Biochemist: The target is an antitoxin Xre-like helix-turn-helix domain-containing protein from Alphaproteobacteria: MAGTAAKAYARIAAAWRLRNEEAAGLIDVSPRTWARMKAGNWSGRLSKDQLLRISGVTGLYKALHLYFSDPLADEWVGLANAGQSFGGQTPKDVMIGSGLPAILQTRDYVDALRGGV

The starting minibinder is: MSLLARFIRYLKAVVKALADAADDGDDDEEARFWVRVLRWLAFFLELVKEESDEDEDEEIIEDFMDTVEDTILDDMPPSFRRALRRLFRYFRSQ

Modelled complex:
Amino acid sequence: MAGTAAKAYARIAAAWRLRNEEAAGLIDVSPRTWARMKAGNWSGRLSKDQLLRISGVTGLYKALHLYFSDPLADEWVGLANAGQSFGGQTPKDVMIGSGLPAILQTRDYVDALRGGV
Amino acid sequence: MSLLARFIRYLKAVVKALADAADDGDDDEEARFWVRVLRWLAFFLELVKEESDEDEDEEIIEDFMDTVEDTILDDMPPSFRRALRRLFRYFRSQ
């Protein structure tokens, strides 16, 4: 159900040490909706954009654990990055601020480090 | 193997077949995008399975199928829509 799906996303958010506001913003839900999702009390629908954000975040999580060792695999999104896509911001802040396109670009960036194109 | 594990396995098999069919030519960018999305959703279901009891499996699978149908299925190429509808029909008949 949606509650169990929210628990799986919460596992990623917790691994990345996202604050509740950050976790909510990353998938474009209000903090109140995010609290309901975590508690298993949410019966709403995801939009296409929200589902694609969860998909992309999950892909990024998987890629980080294939490319980096612990603890960097979970810390990376919170580290300031001088790369052109991030401009000294953290990848999490860029993804929260610019939404799905940034999530997909960040995942592509990490996939390219593993040898993906 | 649990029902959810079986669903994930079949979903991955369908996505692999779609990926293999999309391997021709430079103009298959849309197909490659949806293959990546579906692979990541299959991995997301593996995480969901780790957080759930087996007695939740039917509800999880039905919610996933409904969500895909409601949000992204109609935006996929015809071959993706046909393959996924066939998969979903199979699991709804169980």

Every structure and effect on binding here comes from computational prediction, not measurement.

The first design combines Phe44Ile and Thr71Gly. The binder's Phe44, on helix 2, rests against target Ala5, Ala8, Tyr9, Ile54 and Thr58, and its Thr71, on helix 3, against target Lys48. True or false: this is predicted to outperform the start.

Structural biologist: False, it would underperform. Ile44 touches target Thr4, Ala8 and Thr58, while Gly71 only grazes Lys48. Reduced packing may be responsible, but this design can't separate the swaps.

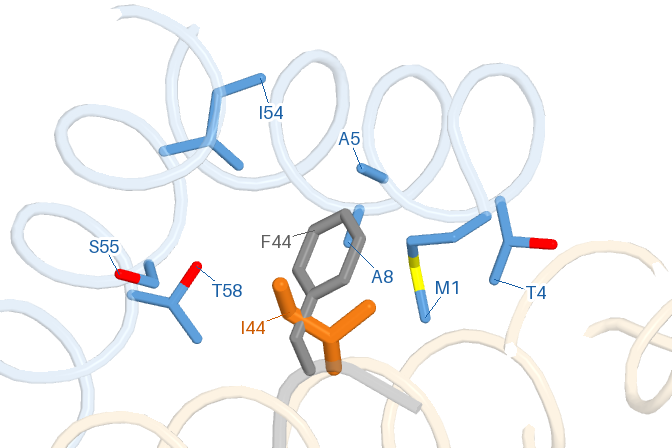
Phe44Ile, with the old side chain gray, the new one orange, and target residues including Thr4, Ala8 and Thr58 blue. Only one of the repeated predictions is pictured each time, with dashes for its possible hydrogen bonds; the text counts only contacts that most of the models share.

Biochemist: On helix 2, Val37 touches target Leu52 and makes a backbone hydrogen bond to Ser55, while Leu47 meets target Ile12. In which direction do Val37Asn and Leu47Phe push predicted binding?

Structural biologist: Sharply downward. Asn37 keeps valine's contacts, and Phe47 reaches target Ala8, Ile12 and Tyr61, but binder Phe44 and Val48 lose some packing. Either a polar group beside leucine or a crowding ring could be the cause.

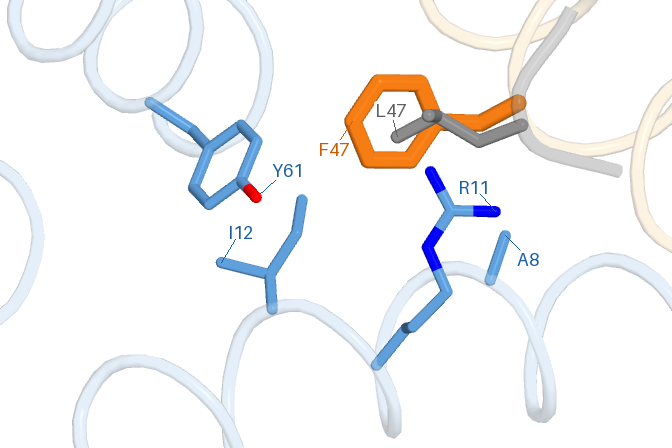
Leu47Phe beside target Ala8, Arg11, Ile12 and Tyr61.

Biochemist: Back to Thr71, which leans on target Lys48. What's the predicted effect of Thr71Gly alone?

Structural biologist: Negative, and strongly so. The binder can't be placed with confidence. Glycine removes a side chain and tends to loosen helices, which this particular sequence may be unable to afford.

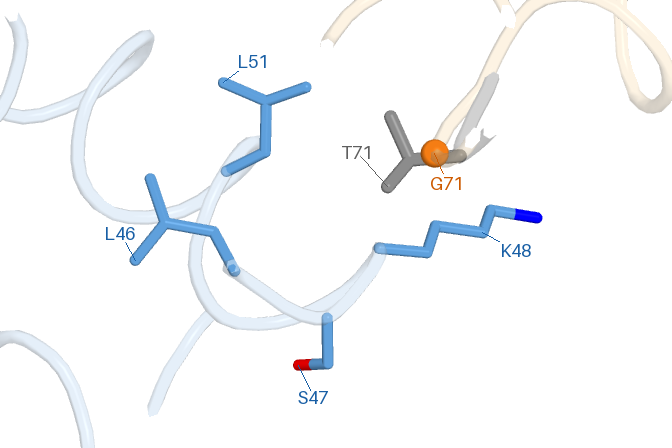
Thr71Gly near target Lys48 and Leu51.

Biochemist: Val48 on helix 2 contacts target Thr4 and Ala8, and the binder's loop residue Ser52 brushes Thr4. True or false: Val48Ile with Ser52Glu is expected to beat the running best.

Structural biologist: False, it would fall far short. Ile48 keeps the same partners and Glu52 forms a salt bridge with target Lys7, but the Val37 bond to target Ser55 disappears. The bulkier isoleucine might shift the helix, though neither swap is isolated.

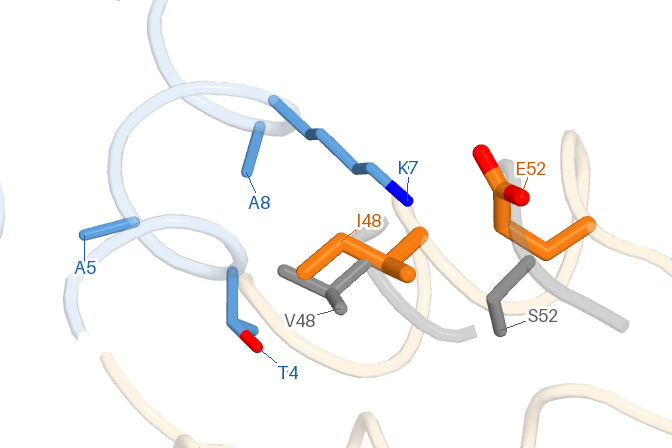
Val48Ile and Ser52Glu with target Thr4, Lys7 and Ala8.

Biochemist: Leu41, also on helix 2, lies against target Ser55. Which way does Leu41Phe push modelled binding?

Structural biologist: Steeply downward. The ring adds target Met1 and Leu51, but binder Phe44 loses target Tyr9 and Ile54, and Val37 loses its hydrogen bond. There is probably too little room for a ring without disturbing its neighbours.

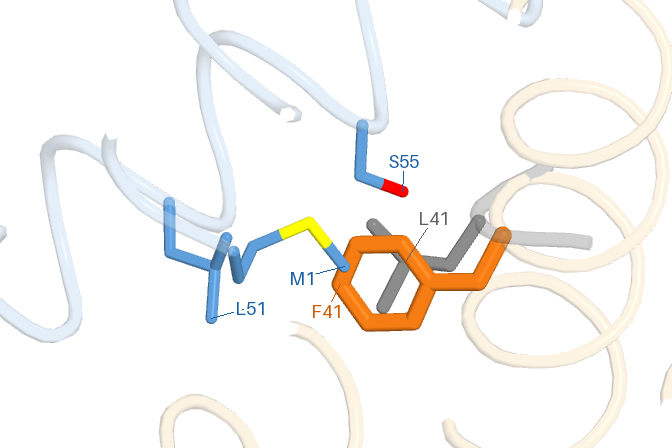
Leu41Phe among target Met1, Leu51 and Ser55.

Biochemist: Trp40 on helix 2 covers target Ser55, Gly56, Gly59, Leu104 and Arg107, and Thr71 still meets target Lys48. What's the computed effect of Trp40Asp with Thr71Gly?

Structural biologist: Positive, so both swaps enter the running best. Asp40 stays against Ser55 and Gly59 and forms a salt bridge with Arg107, while Gly71 hardly reaches Lys48. Binder Trp34 also gains target Leu52. Since Thr71Gly alone does badly, the gain points to Asp40, plausibly because its negative charge complements the arginine.

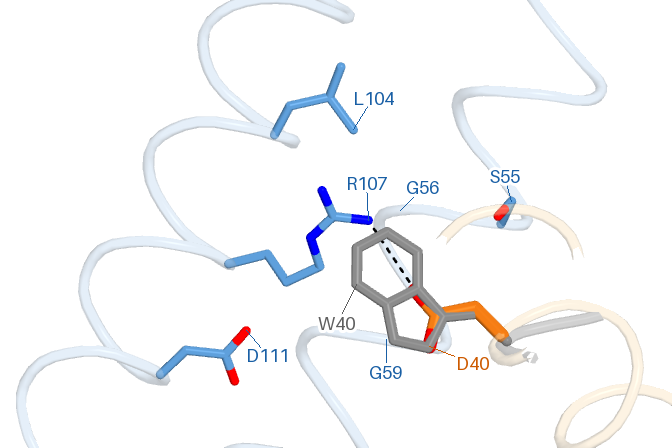
Trp40Asp with target Ser55, Gly59, Leu104 and Arg107.

Biochemist: Phe44 now contacts target Met1, Ala5, Ala8, Tyr9, Ile54 and Thr58. True or false: Phe44Ile is predicted to outperform this running best.

Structural biologist: True, it would, and it is carried forward. Ile44 sits against target Thr4, Ala5, Ala8 and Thr58, while binder Leu47 gains target Tyr61 and a backbone hydrogen bond to Arg11. A smaller hydrophobic side chain may let the helix settle better. The first design's loss may therefore reflect Gly71 without Asp40.

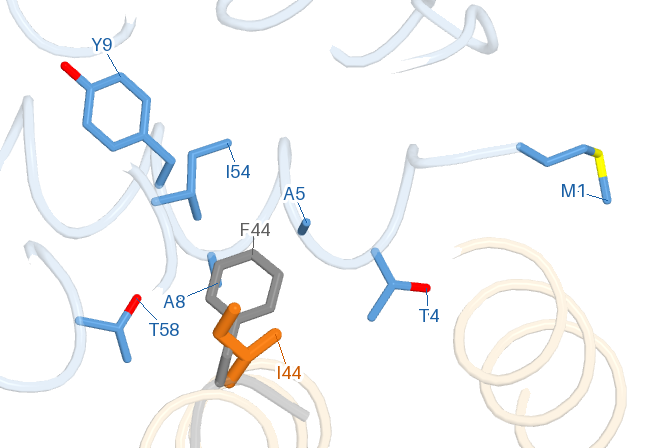
Phe44Ile with target Thr4, Ala5, Ala8, Tyr9 and Thr58.

Biochemist: Arg9, on binder helix 1, has no lasting contact with the target. In which direction does Arg9Glu push predicted binding?

Structural biologist: Nowhere; it stays about level, and the swap isn't kept. Glu9 finds no partner either, which probably explains why reversing the charge matters so little.

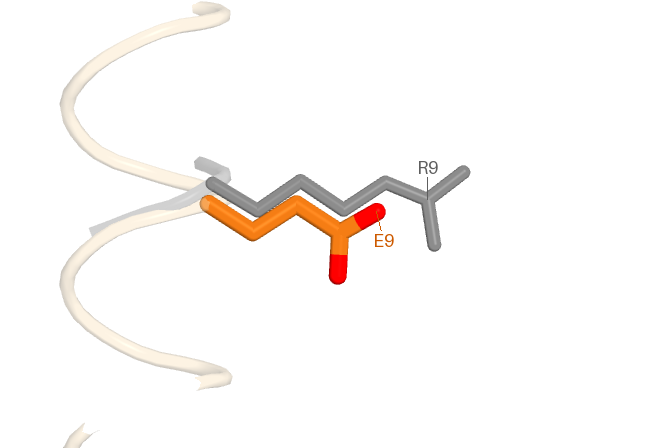
Arg9Glu, with no target residue close enough to draw.

Biochemist: On helix 3, Asp63 touches target Met1 and Ala2 and hydrogen-bonds to Thr4 and the backbone from Ala2 through Thr4. Binder Asp75 forms a salt bridge with target Lys48. What's the expected effect of Asp63Arg with Asp75Leu?

Structural biologist: Strongly negative. No reliable arrangement of the complex emerges, so there are no new contacts to describe. Losing either acid's polar interactions could account for it.

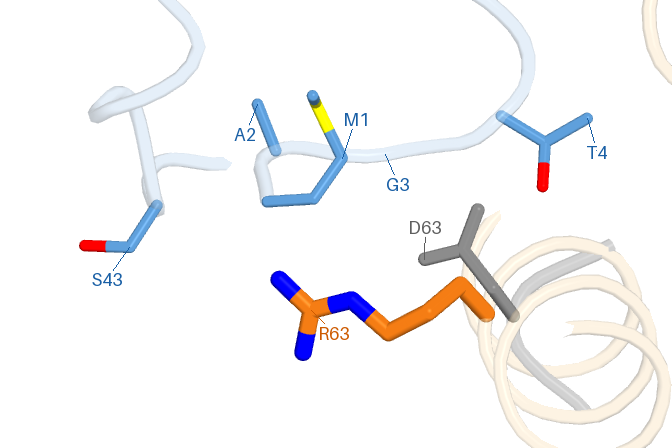
Asp63Arg near target Met1, Ala2, Gly3 and Thr4.

Biochemist: Asp63 holds the start of the target chain, and Ile72, further along helix 3, touches target Leu51 and Leu52. True or false: Asp63Trp with Ile72Trp is predicted to beat the running best.

Structural biologist: False, it would do far worse. Again the binder's placement is uncertain. Tryptophan can't accept hydrogen bonds as aspartate does, and either large ring might crowd the interface.

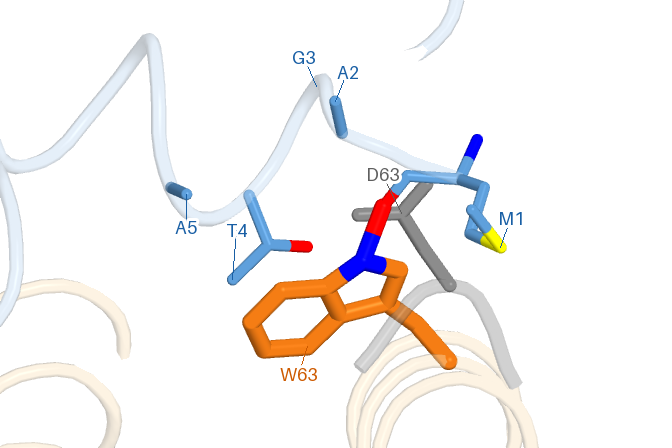
Asp63Trp beside target Met1 through Ala5.

Biochemist: Leu11 on helix 1 makes no consistent target contact, and Asp70 on helix 3 just skims target Arg45. Where do Leu11Phe and Asp70Asn push computed binding?

Structural biologist: Nowhere much, so neither is kept. Phe11 still lacks a steady partner and Asn70 still skims Arg45. Contacts around target Ser55 rearrange, but both swapped positions seem peripheral.

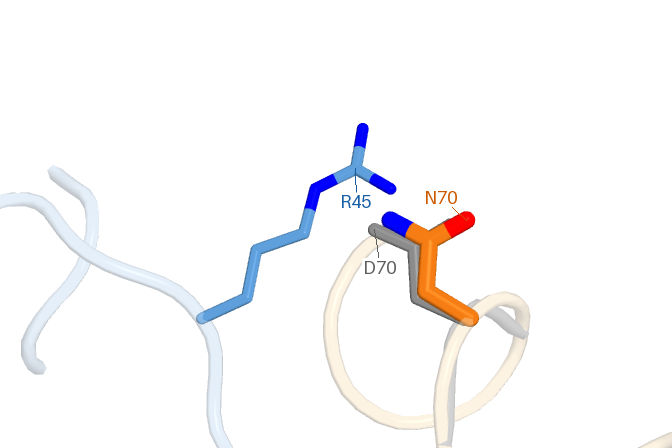
Asp70Asn next to target Arg45.

Biochemist: Val37 has its contact with target Leu52 and its backbone bond to Ser55. What's the predicted effect of Val37Ile?

Structural biologist: Neutral, and valine stays. Ile37 preserves both interactions and adds packing against Ser55. The two branched, hydrophobic side chains apparently do much the same job.

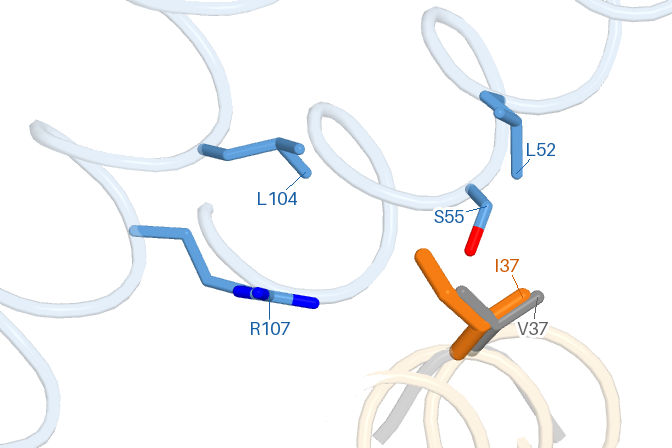
Val37Ile with target Leu52, Ser55, Leu104 and Arg107.

Biochemist: Take Asp63 by itself, with its hydrogen bonds to target Ala2, Gly3 and Thr4. True or false: Asp63Phe is expected to outperform the running best.

Structural biologist: False, it would underperform by a wide margin. Phe63 touches only target Met1, and those bonds vanish. Backbone amides at the start of a helix lack their usual partners, so this part of the target probably needs an acceptor, which phenylalanine can't supply.

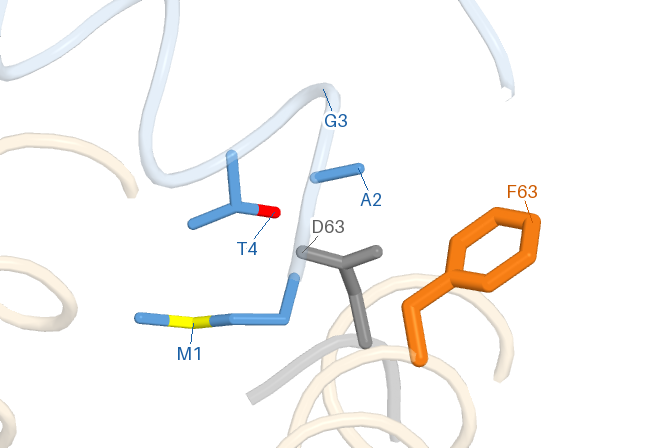
Asp63Phe beside target Met1, Ala2, Gly3 and Thr4.

Biochemist: Glu51 on helix 2 makes a salt bridge with target Arg11. In which direction does Glu51Arg push modelled binding?

Structural biologist: It stays roughly put, and the running best stands. Arg51 lies against Arg11 despite their like charges. The contacts don't explain why that costs so little.

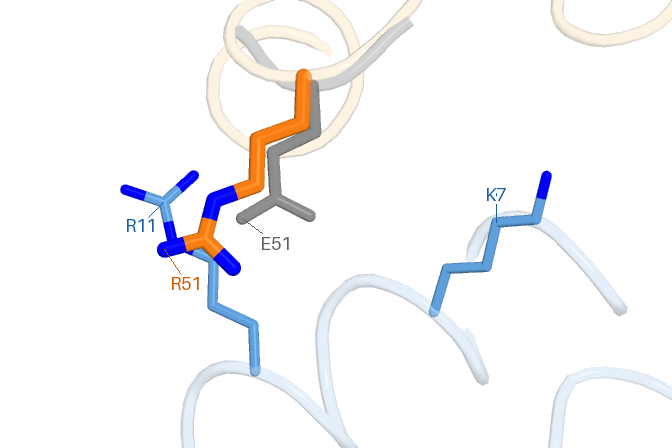
Glu51Arg near target Lys7 and Arg11.

Biochemist: Phe43 on helix 2 rests on target Thr58, Tyr61 and Lys62, and Asp63 bonds to the target's first residues. What's the predicted effect of Phe43Glu with Asp63Asn?

Structural biologist: Neutral, so neither is adopted. Glu43 forms a salt bridge with Lys62, perhaps offsetting the lost ring packing. Asn63 touches target Gly3 and still hydrogen-bonds to Thr4 and its backbone. That suggests hydrogen bonding matters more than charge there, although the swaps could mask each other.

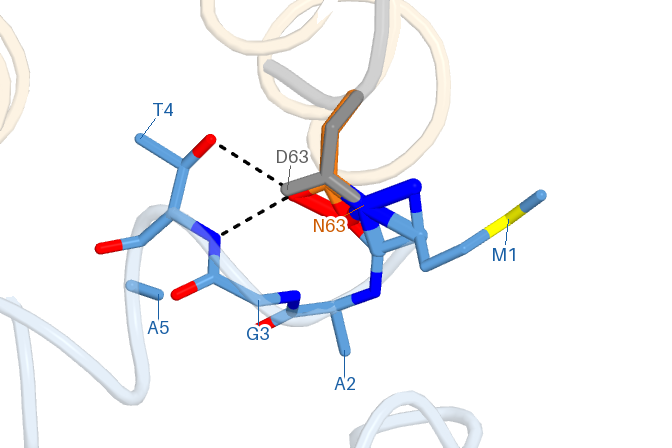
Asp63Asn with target Met1 through Ala5.

Biochemist: Ile72 sits against target Leu51 and Leu52. True or false: Ile72Tyr is predicted to outperform the running best.

Structural biologist: False, it would be far weaker. Tyr72 keeps both leucines and hydrogen-bonds to the Leu51 backbone, but binder Phe33 loses target Leu52, and binder Val37 and Asp63 lose their bonds to target Ser55 and Ala2. The longer side chain may wedge the surfaces apart.

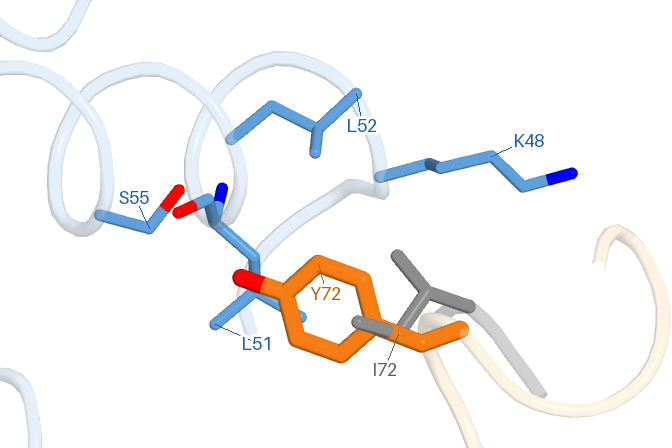
Ile72Tyr among target Lys48, Leu51, Leu52 and Ser55.

Biochemist: Which design comes out best overall?

Structural biologist: The one carrying Trp40Asp, Phe44Ile and Thr71Gly. It has a confidently modelled interface and is predicted to bind far better than the start: MSLLARFIRYLKAVVKALADAADDGDDDEEARFWVRVLRDLAFILELVKEESDEDEDEEIIEDFMDTVEDGILDDMPPSFRRALRRLFRYFRSQ

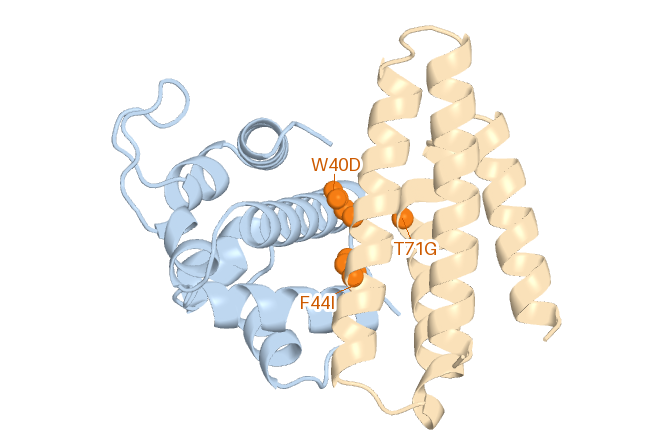
The whole final complex, with the target pale blue, the binder pale orange and the side chains that differ from the start as orange spheres.

Biochemist: So what does this target want from a binder?

Structural biologist: On binder helix 2, the predictions favor aspartate at 40, facing target Arg107, and the compact isoleucine at 44, against target Ala8 and Thr58. Around them, they favor modest aliphatic side chains: valine or isoleucine at 37, leucine at 41 and 47, and valine at 48. On helix 3, they favor a small hydrogen-bond acceptor at 63, aspartate or possibly asparagine, and isoleucine at 72 against target Leu51 and Leu52. Binder Asp75 pairs with target Lys48, though its contribution is never isolated. Binder positions 9, 11, 43, 51 and 70 appear more forgiving.

The predictions argue against aromatic rings at 41, 63 and 72, even where a ring adds contacts, since others are lost elsewhere. Gly71 is no lesson to copy either: it is tolerated alongside Asp40, but on its own it sharply weakens predicted binding.